# Mutating an antibody Fv against a DUF6916 protein

The target is a DUF6916 domain-containing protein from Pseudonocardiales.

Target sequence: MSPLPERSDYKYSVGKAFTATRGKDTYQLRLVRISDVTGAIAKQRELSFMLIFDVGGASPMPDGIYTVRRFGVRTHALFMSGIGSPRSMQALMNRSV

Starting Fv, numbered sequentially along each chain (H: heavy, L: light; target residues have no prefix): VH: QVQLLESGAVLARPGTSVKISCKASGFTLTHYRMHWVKQRPGQGLEWIGGNDAGGNSPMYDPKFQGRVTITADTSTSTVFMELSSLRSEDTAVYYCARSASATLDYWGQGTLVTVSS VL: DIQMTQSPSSLSASVGDRVTITCKASQDILFILSWYQQKPEKAPKSLIYYAILLADGVPSRFSGSGSGTDYTLTISSLQPEDFATYYCLQRFSYHSTFGGGTKVEIK

The two are predicted to dock like this:
Amino acid sequence: MSPLPERSDYKYSVGKAFTATRGKDTYQLRLVRISDVTGAIAKQRELSFMLIFDVGGASPMPDGIYTVRRFGVRTHALFMSGIGSPRSMQALMNRSV
Amino acid sequence: QVQLLESGAVLARPGTSVKISCKASGFTLTHYRMHWVKQRPGQGLEWIGGNDAGGNSPMYDPKFQGRVTITADTSTSTVFMELSSLRSEDTAVYYCARSASATLDYWGQGTLVTVSS
Amino acid sequence: DIQMTQSPSSLSASVGDRVTITCKASQDILFILSWYQQKPEKAPKSLIYYAILLADGVPSRFSGSGSGTDYTLTISSLQPEDFATYYCLQRFSYHSTFGGGTKVEIK
Repeated sequence: MSPLPERSDYKYSVGKAFTATRGKDTYQLRLVRISDVTGAIAKQRELSFMLIFDVGGASPMPDGIYTVRRFGVRTHALFMSGIGSPRSMQALMNRSV
Repeated sequence: QVQLLESGAVLARPGTSVKISCKASGFTLTHYRMHWVKQRPGQGLEWIGGNDAGGNSPMYDPKFQGRVTITADTSTSTVFMELSSLRSEDTAVYYCARSASATLDYWGQGTLVTVSS
Repeated sequence: DIQMTQSPSSLSASVGDRVTITCKASQDILFILSWYQQKPEKAPKSLIYYAILLADGVPSRFSGSGSGTDYTLTISSLQPEDFATYYCLQRFSYHSTFGGGTKVEIK
């Protein structure tokens, strides 16, 4: 029983709202998609996936670890980083380790 | 195609300031954080700092805190690094780089700054 | 701040050799580590991000592995164009930190 995020934790929440918090900072997110990972070896690709979120509001969302919540979804701490499209953030789930 | 084009080499005197530029093309500057990296002749890479294009979240290595300012002009898609109180150990190549996916994915060609003693 | 200890600082190898380069972080960096290649007189080039993912256009002979504090870059069969200096970078913490570099030289 791993507390690590799984695709099944998020697959029914595509298009839905989440909140991301770090200290006093709170951001509204929308889960846009769950992506496969293109990588070096097949095992890494099979065990890994990305969550892609859009960030609402005007404030920039810096890279870092956020607590990501939605009612009915297991809460996770995710490292999130920008990907350069309009206010998009990614979180990699690296289950290969 | 993503490109970062840095300004030309600079010869500076100790105690002065230098401001070098990094012109971005092929992407929307306001969607990224931009970073500067120092490399002294024959030495390794050293992270200086980064900032967003709006200038609202600067981060600087403590070794440069107080002497470095990273800014941008979004109307010209240009990032700047200003380094003050120059000393001989500031003689180095300075790279600008774009951050995405927690990595520095594209780099400028480097700007040589020479501080003559 | 997080220190990155990269080893070895240099190595000599022949074409076709398997090469491994390591970076050790002073604390857990949760796979937020990237690898760069730099040739003389050139800007660094991104190779690996998130410890394990190949950057676009990077040959599959390059691979990354590791977790927690210990990370490895592997070149499975060294090619002539791979003679260069390699750096790791952590961007987990507020202040980013490069490793000291590993120069890979022809024997």

All structures and outcomes here are computed predictions, untested by experiment.

## H:A100I/L:R91K

H:A100 in CDR-H3 grazes G82, and L:R91 in CDR-L3 forms a salt bridge with D63. Predicted affinity decreases sharply, and the mutant cannot be placed reliably on the target. Lysine keeps the charge but may not reproduce arginine's reach, although the branched isoleucine could equally be responsible.

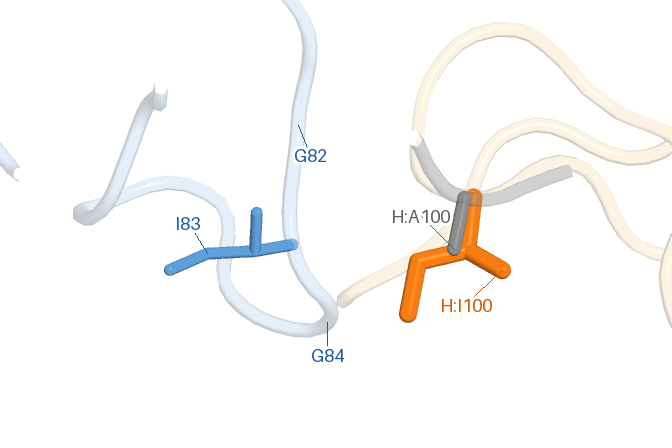
H:A100I beside G82, I83 and G84, with the old side chain gray, the new one orange and target residues blue. Each close-up shows one of several predicted models, with close polar atoms joined by dashes; only those that persist from model to model count as bonds in the text.

## H:S101G/L:F31L/L:F92R

H:S101 hydrogen-bonds to Q90 and, backbone to backbone, to G82. L:F31 in CDR-L1 rests on L92 and N94, and L:F92 in CDR-L3 on I65 and F79. The mutant is predicted to bind far more weakly, with no dependable pose. Glycine may loosen the loop, while arginine brings charge to a hydrophobic patch.

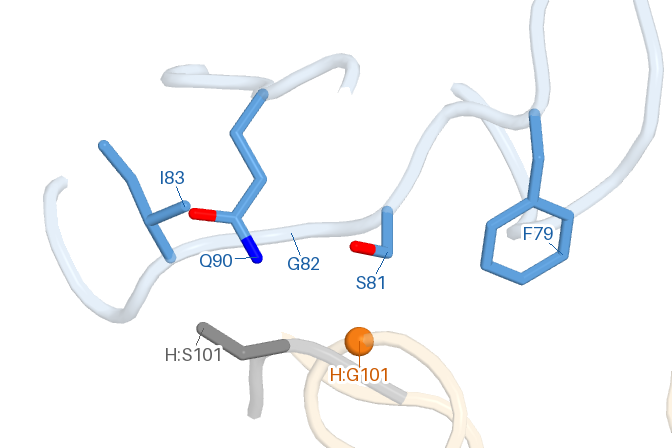
H:S101G with F79, S81, G82, I83 and Q90.

## L:L30I/L:F31D/L:Y50T

L:L30 brushes I65, and L:F31 covers L92 and N94. L:Y50 in CDR-L2 lies against Q90 and L92, hydrogen-bonding to Q90. These mutations are predicted to destabilize the complex severely, leaving its geometry uncertain. Replacing both rings with short polar groups probably uncovers L92.

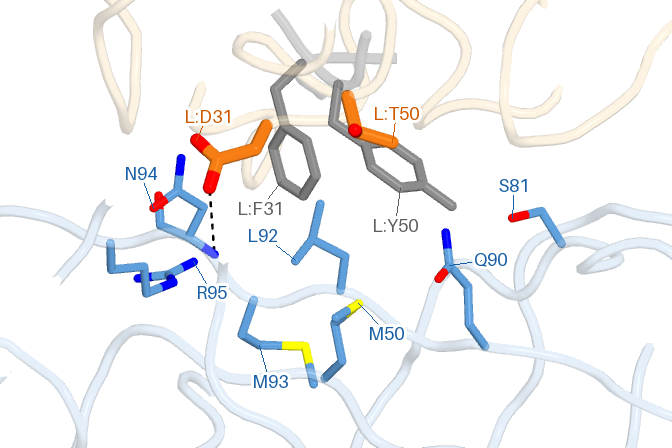
L:Y50T and L:F31D with M50, S81, Q90, L92 and N94.

## H:A100G/L:F92Y

H:A100 sits lightly against G82, while L:F92 contacts I65 and F79. Predicted affinity drops steeply, and no trustworthy pose emerges. The added hydroxyl may suit that nonpolar surface poorly, or glycine may make CDR-H3 too flexible.

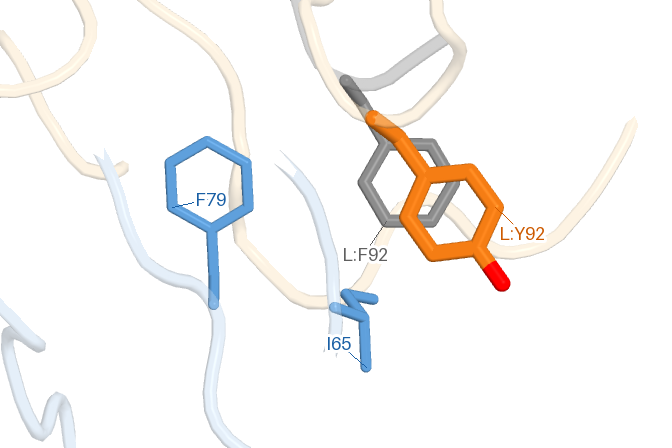
L:F92Y with I65 and F79.

## H:T28I/L:F31L

H:T28 in CDR-H1 has no lasting target contact, whereas L:F31 lies on L92 and N94. Predicted binding is much weaker, and the placement is unreliable. Losing the ring is the likelier cause, since only that mutation alters a contact residue.

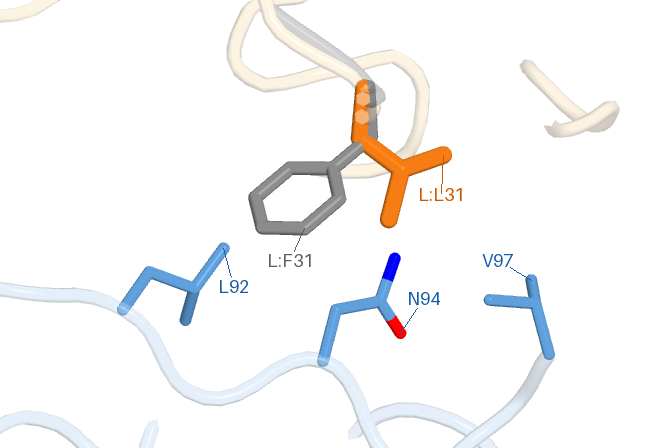
L:F31L, overlaid on the earlier design's pose, with L92, N94 and V97.

## H:A100R/L:L53I

H:A100 only skims G82, and L:L53 in CDR-L2 contacts V37. The mutant is predicted to bind more tightly and replaces the starting design as the incumbent.

H:R100 lies along I83 and hydrogen-bonds to its backbone. L:I53 keeps V37 and adds G39, while H:H31 loses contact with P86. Arginine's flexible stem and donor-rich tip plausibly suit this target loop, but either mutation could supply the gain.

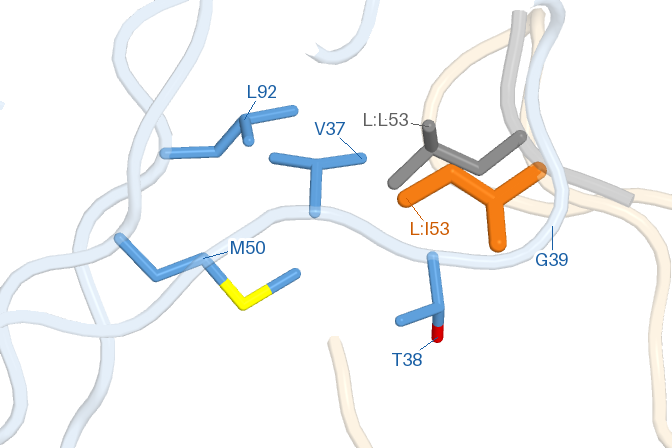
L:L53I with V37, T38, G39, M50 and L92.

## H:D52N/H:S101N

H:D52 in CDR-H2 makes no steady contact, and H:S101 bonds to G82 and Q90. Against the new incumbent, predicted affinity decreases greatly. With no reliable pose to inspect, crowding by asparagine beside the G82 backbone bond is only a possibility.

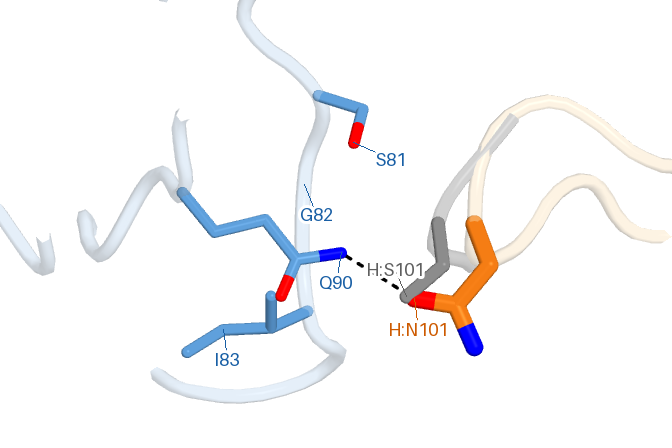
H:S101N with S81, G82, I83 and Q90.

## H:A102V/L:F31M/L:I52V

H:A102 touches F79 and bonds to S81 through its backbone. L:F31 meets L92 and N94, and L:I52 in CDR-L2 meets the helical Q44. The combination is predicted to destabilize the complex strongly, and its arrangement is unresolved. Valine may crowd F79 as the light chain gives up packing surface.

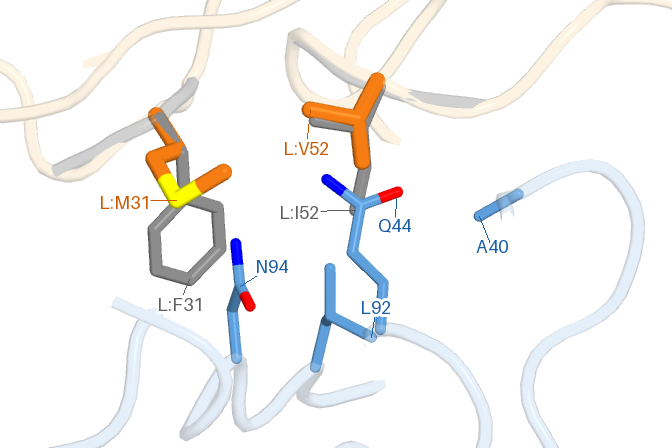
L:I52V and L:F31M, overlaid on the earlier design's pose, with A40, Q44, L92 and N94.

## H:N56R/H:S101N

H:N56 in CDR-H2 has no consistent partner, while H:S101 engages G82 and Q90. The mutant is predicted to bind much more weakly.

H:R56 reaches P60, and H:N101 keeps the serine's hydrogen bonds. H:H31 regains P86 and L:Y50 bonds to S81, but H:A102 loses its S81 bond, L:Y50 its packing against Q90, and L:F92 its contact with F79. Asparagine may displace its neighbours, though these shifts do not clearly explain so large a drop.

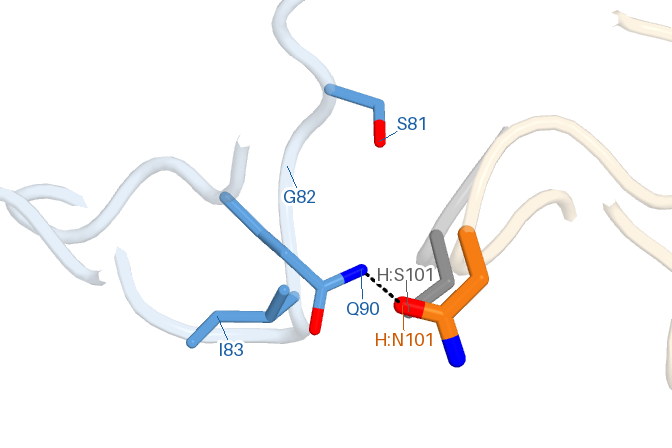
H:S101N with S81, G82, I83 and Q90.

## H:S101M/L:Y50H/L:L54M

H:S101 and L:Y50 both hydrogen-bond to Q90, and L:L54 in CDR-L2 pairs its backbone with that of G39. Predicted affinity falls heavily, and the Fv finds no convincing placement. Methionine may be too long beside G82, and histidine too short to take over tyrosine's role at Q90 and L92.

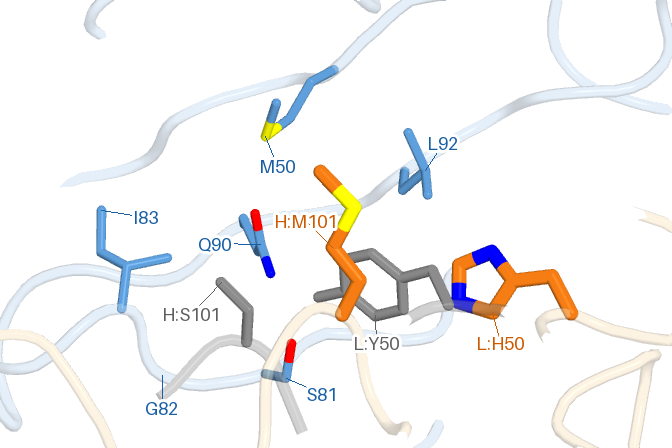
H:S101M and L:Y50H with S81, G82, Q90 and L92.

## H:D52S/H:R100W/L:F92W

H:D52 lacks a regular partner, H:R100 holds I83, and L:F92 covers I65 and F79. The mutant is predicted to bind far more weakly, its pose uncertain. Tryptophan probably cannot mimic arginine's bond to the I83 backbone, and may be too bulky at L:92.

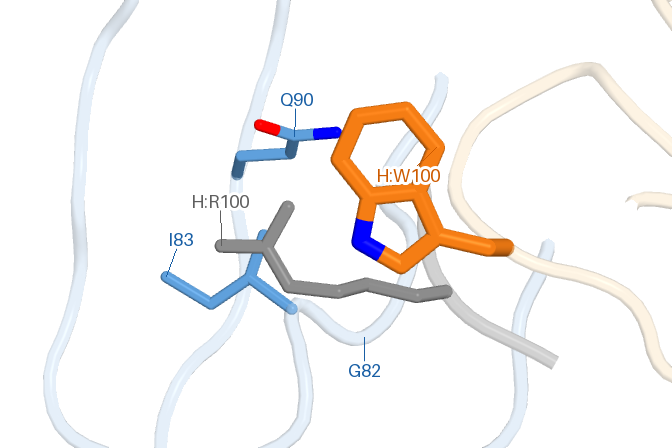
H:R100W with G82, I83 and Q90.

## H:S57W/L:F92L

H:S57 in CDR-H2 has no steady contact, and L:F92 leans on I65 and F79. Predicted affinity is essentially unchanged, so the incumbent stays.

H:W57 reaches P62, L:L92 keeps both partners, and H:H31 regains P86. Leucine seems adequate on this hydrophobic patch, unless the tryptophan masks a loss.

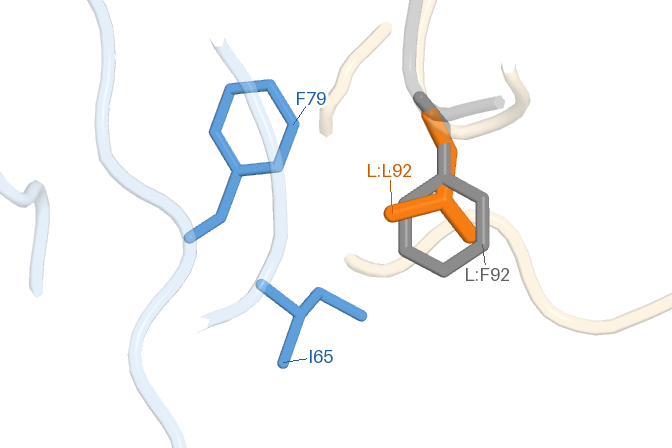
L:F92L with I65 and F79.

## H:S101N/H:A102S/L:F92L

H:S101 bonds to G82 and Q90, H:A102 bonds to S81 and touches F79, and L:F92 contacts I65 and F79. Together, the mutations are predicted to destabilize the complex.

Their contacts persist except for the S81 bond, which L:Y50 now makes instead. H:H31 recovers P86, but L:F31 slips off L92. Every mutant carrying H:S101N has fared worse, suggesting a poor fit, although it never appears alone.

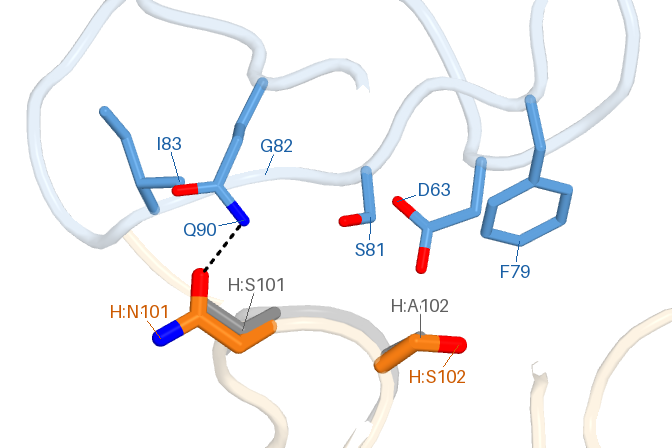
H:S101N and H:A102S with F79, S81, G82 and Q90.

## H:S101A/L:I52F

H:S101 hydrogen-bonds to G82 and Q90, while L:I52 touches only Q44. Predicted affinity increases, and this mutant becomes the incumbent.

H:A101 gives up the Q90 bond but keeps the backbone bond to G82. L:F52 spreads across A40, Q44, L92 and N94. The ring probably fills space that isoleucine left open, and the serine hydroxyl appears dispensable, though the two effects cannot be separated.

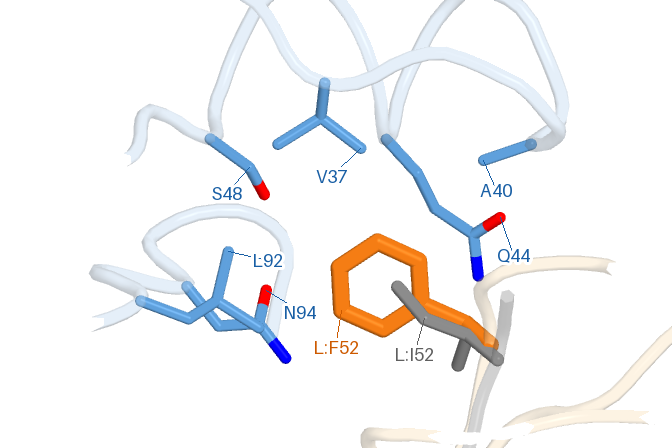
L:I52F with A40, Q44, L92 and N94.

## H:D52F/H:N56L/L:Y94E

H:N56 just brushes P60, and neither H:D52 nor L:Y94 in CDR-L3 contacts the target steadily. The trio is predicted to stabilize the complex and is carried forward as the incumbent.

H:F52 settles on P60 and H:L56 on P60 and P62, while L:E94 stays unengaged. H:R33 gains a salt bridge with D63 and a bond to the M61 backbone, and H:H31 pairs backbones with S85. The H:A102 bond to S81 and the packing of L:Y50 against Q90 are lost.

Nonpolar side chains likely suit the proline rings better than the polar or charged ones tried here. Removing aspartate may also free H:R33, but H:D52N and H:D52S did not rescue their mutants.

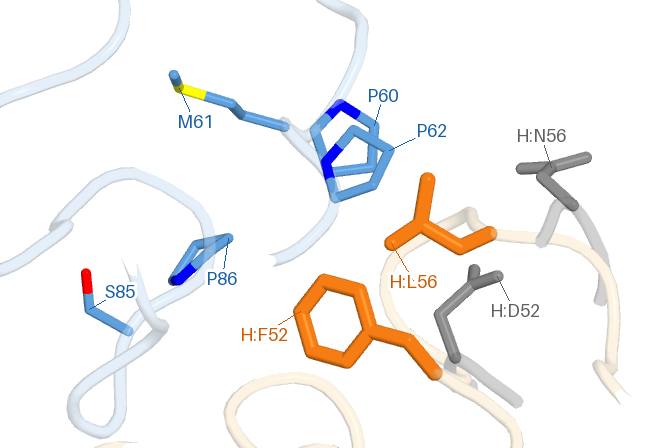
H:N56L and H:D52F with P60, M61 and P62.

## H:G55E/L:F31W

H:G55 in CDR-H2 grazes P60, and L:F31 rests on L92 and N94. The mutant is predicted to bind more weakly, so the incumbent stands.

H:E55 still hardly reaches P60. L:W31 extends to L4, M93 and R95 and bonds to the L92 backbone, but L:F52 loses A40 and Q44, and H:H31 loses its S85 bond. The larger ring may gain contacts by displacing others, or glutamate may strain CDR-H2.

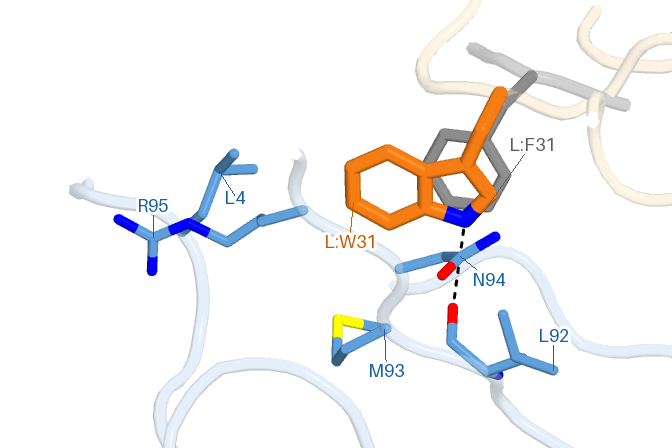
L:F31W with L4, L92, M93, N94 and R95.

## The final design

The best design combines H:A100R/L:L53I, H:S101A/L:I52F and H:D52F/H:N56L/L:Y94E. It is predicted to bind far more tightly than the start, with a confidently modelled interface.

Final sequences: VH: QVQLLESGAVLARPGTSVKISCKASGFTLTHYRMHWVKQRPGQGLEWIGGNFAGGLSPMYDPKFQGRVTITADTSTSTVFMELSSLRSEDTAVYYCARSRAATLDYWGQGTLVTVSS VL: DIQMTQSPSSLSASVGDRVTITCKASQDILFILSWYQQKPEKAPKSLIYYAFILADGVPSRFSGSGSGTDYTLTISSLQPEDFATYYCLQRFSEHSTFGGGTKVEIK

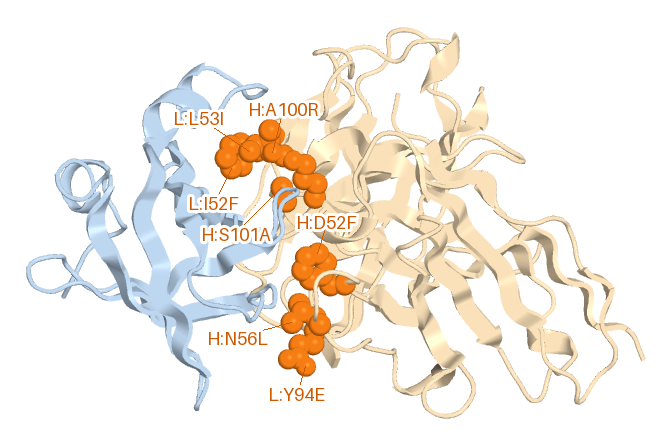
The final complex, with the target pale blue, the binder pale orange and side chains that differ from the start as orange spheres.

## What the target wants

The predictions favor hydrophobic cover for the target's strands: phenylalanines at L:31 and L:52 over L92 and N94, tyrosine at L:50 bonding to S81 and Q90, and L:I32 and H:A102 against F79. Phenylalanine, or perhaps leucine, suits L:92 beside I65.

Along the loops, they favor nonpolar H:F52 and H:L56 on the P60–P62 stretch, L:I53 by V37, and arginines at H:100 for the I83 backbone and at H:33 and L:91 for D63. Backbone bonds from H:A101 to G82, H:H31 to S85 and L:L54 to G39 help anchor the modelled pose.

They argue against replacing L:F31 or L:Y50, putting glycine or anything larger than serine at H:101, and placing larger or polar groups at L:92. Because mutations always came in combination, these preferences remain inferences, and extra contacts alone do not ensure tighter predicted binding.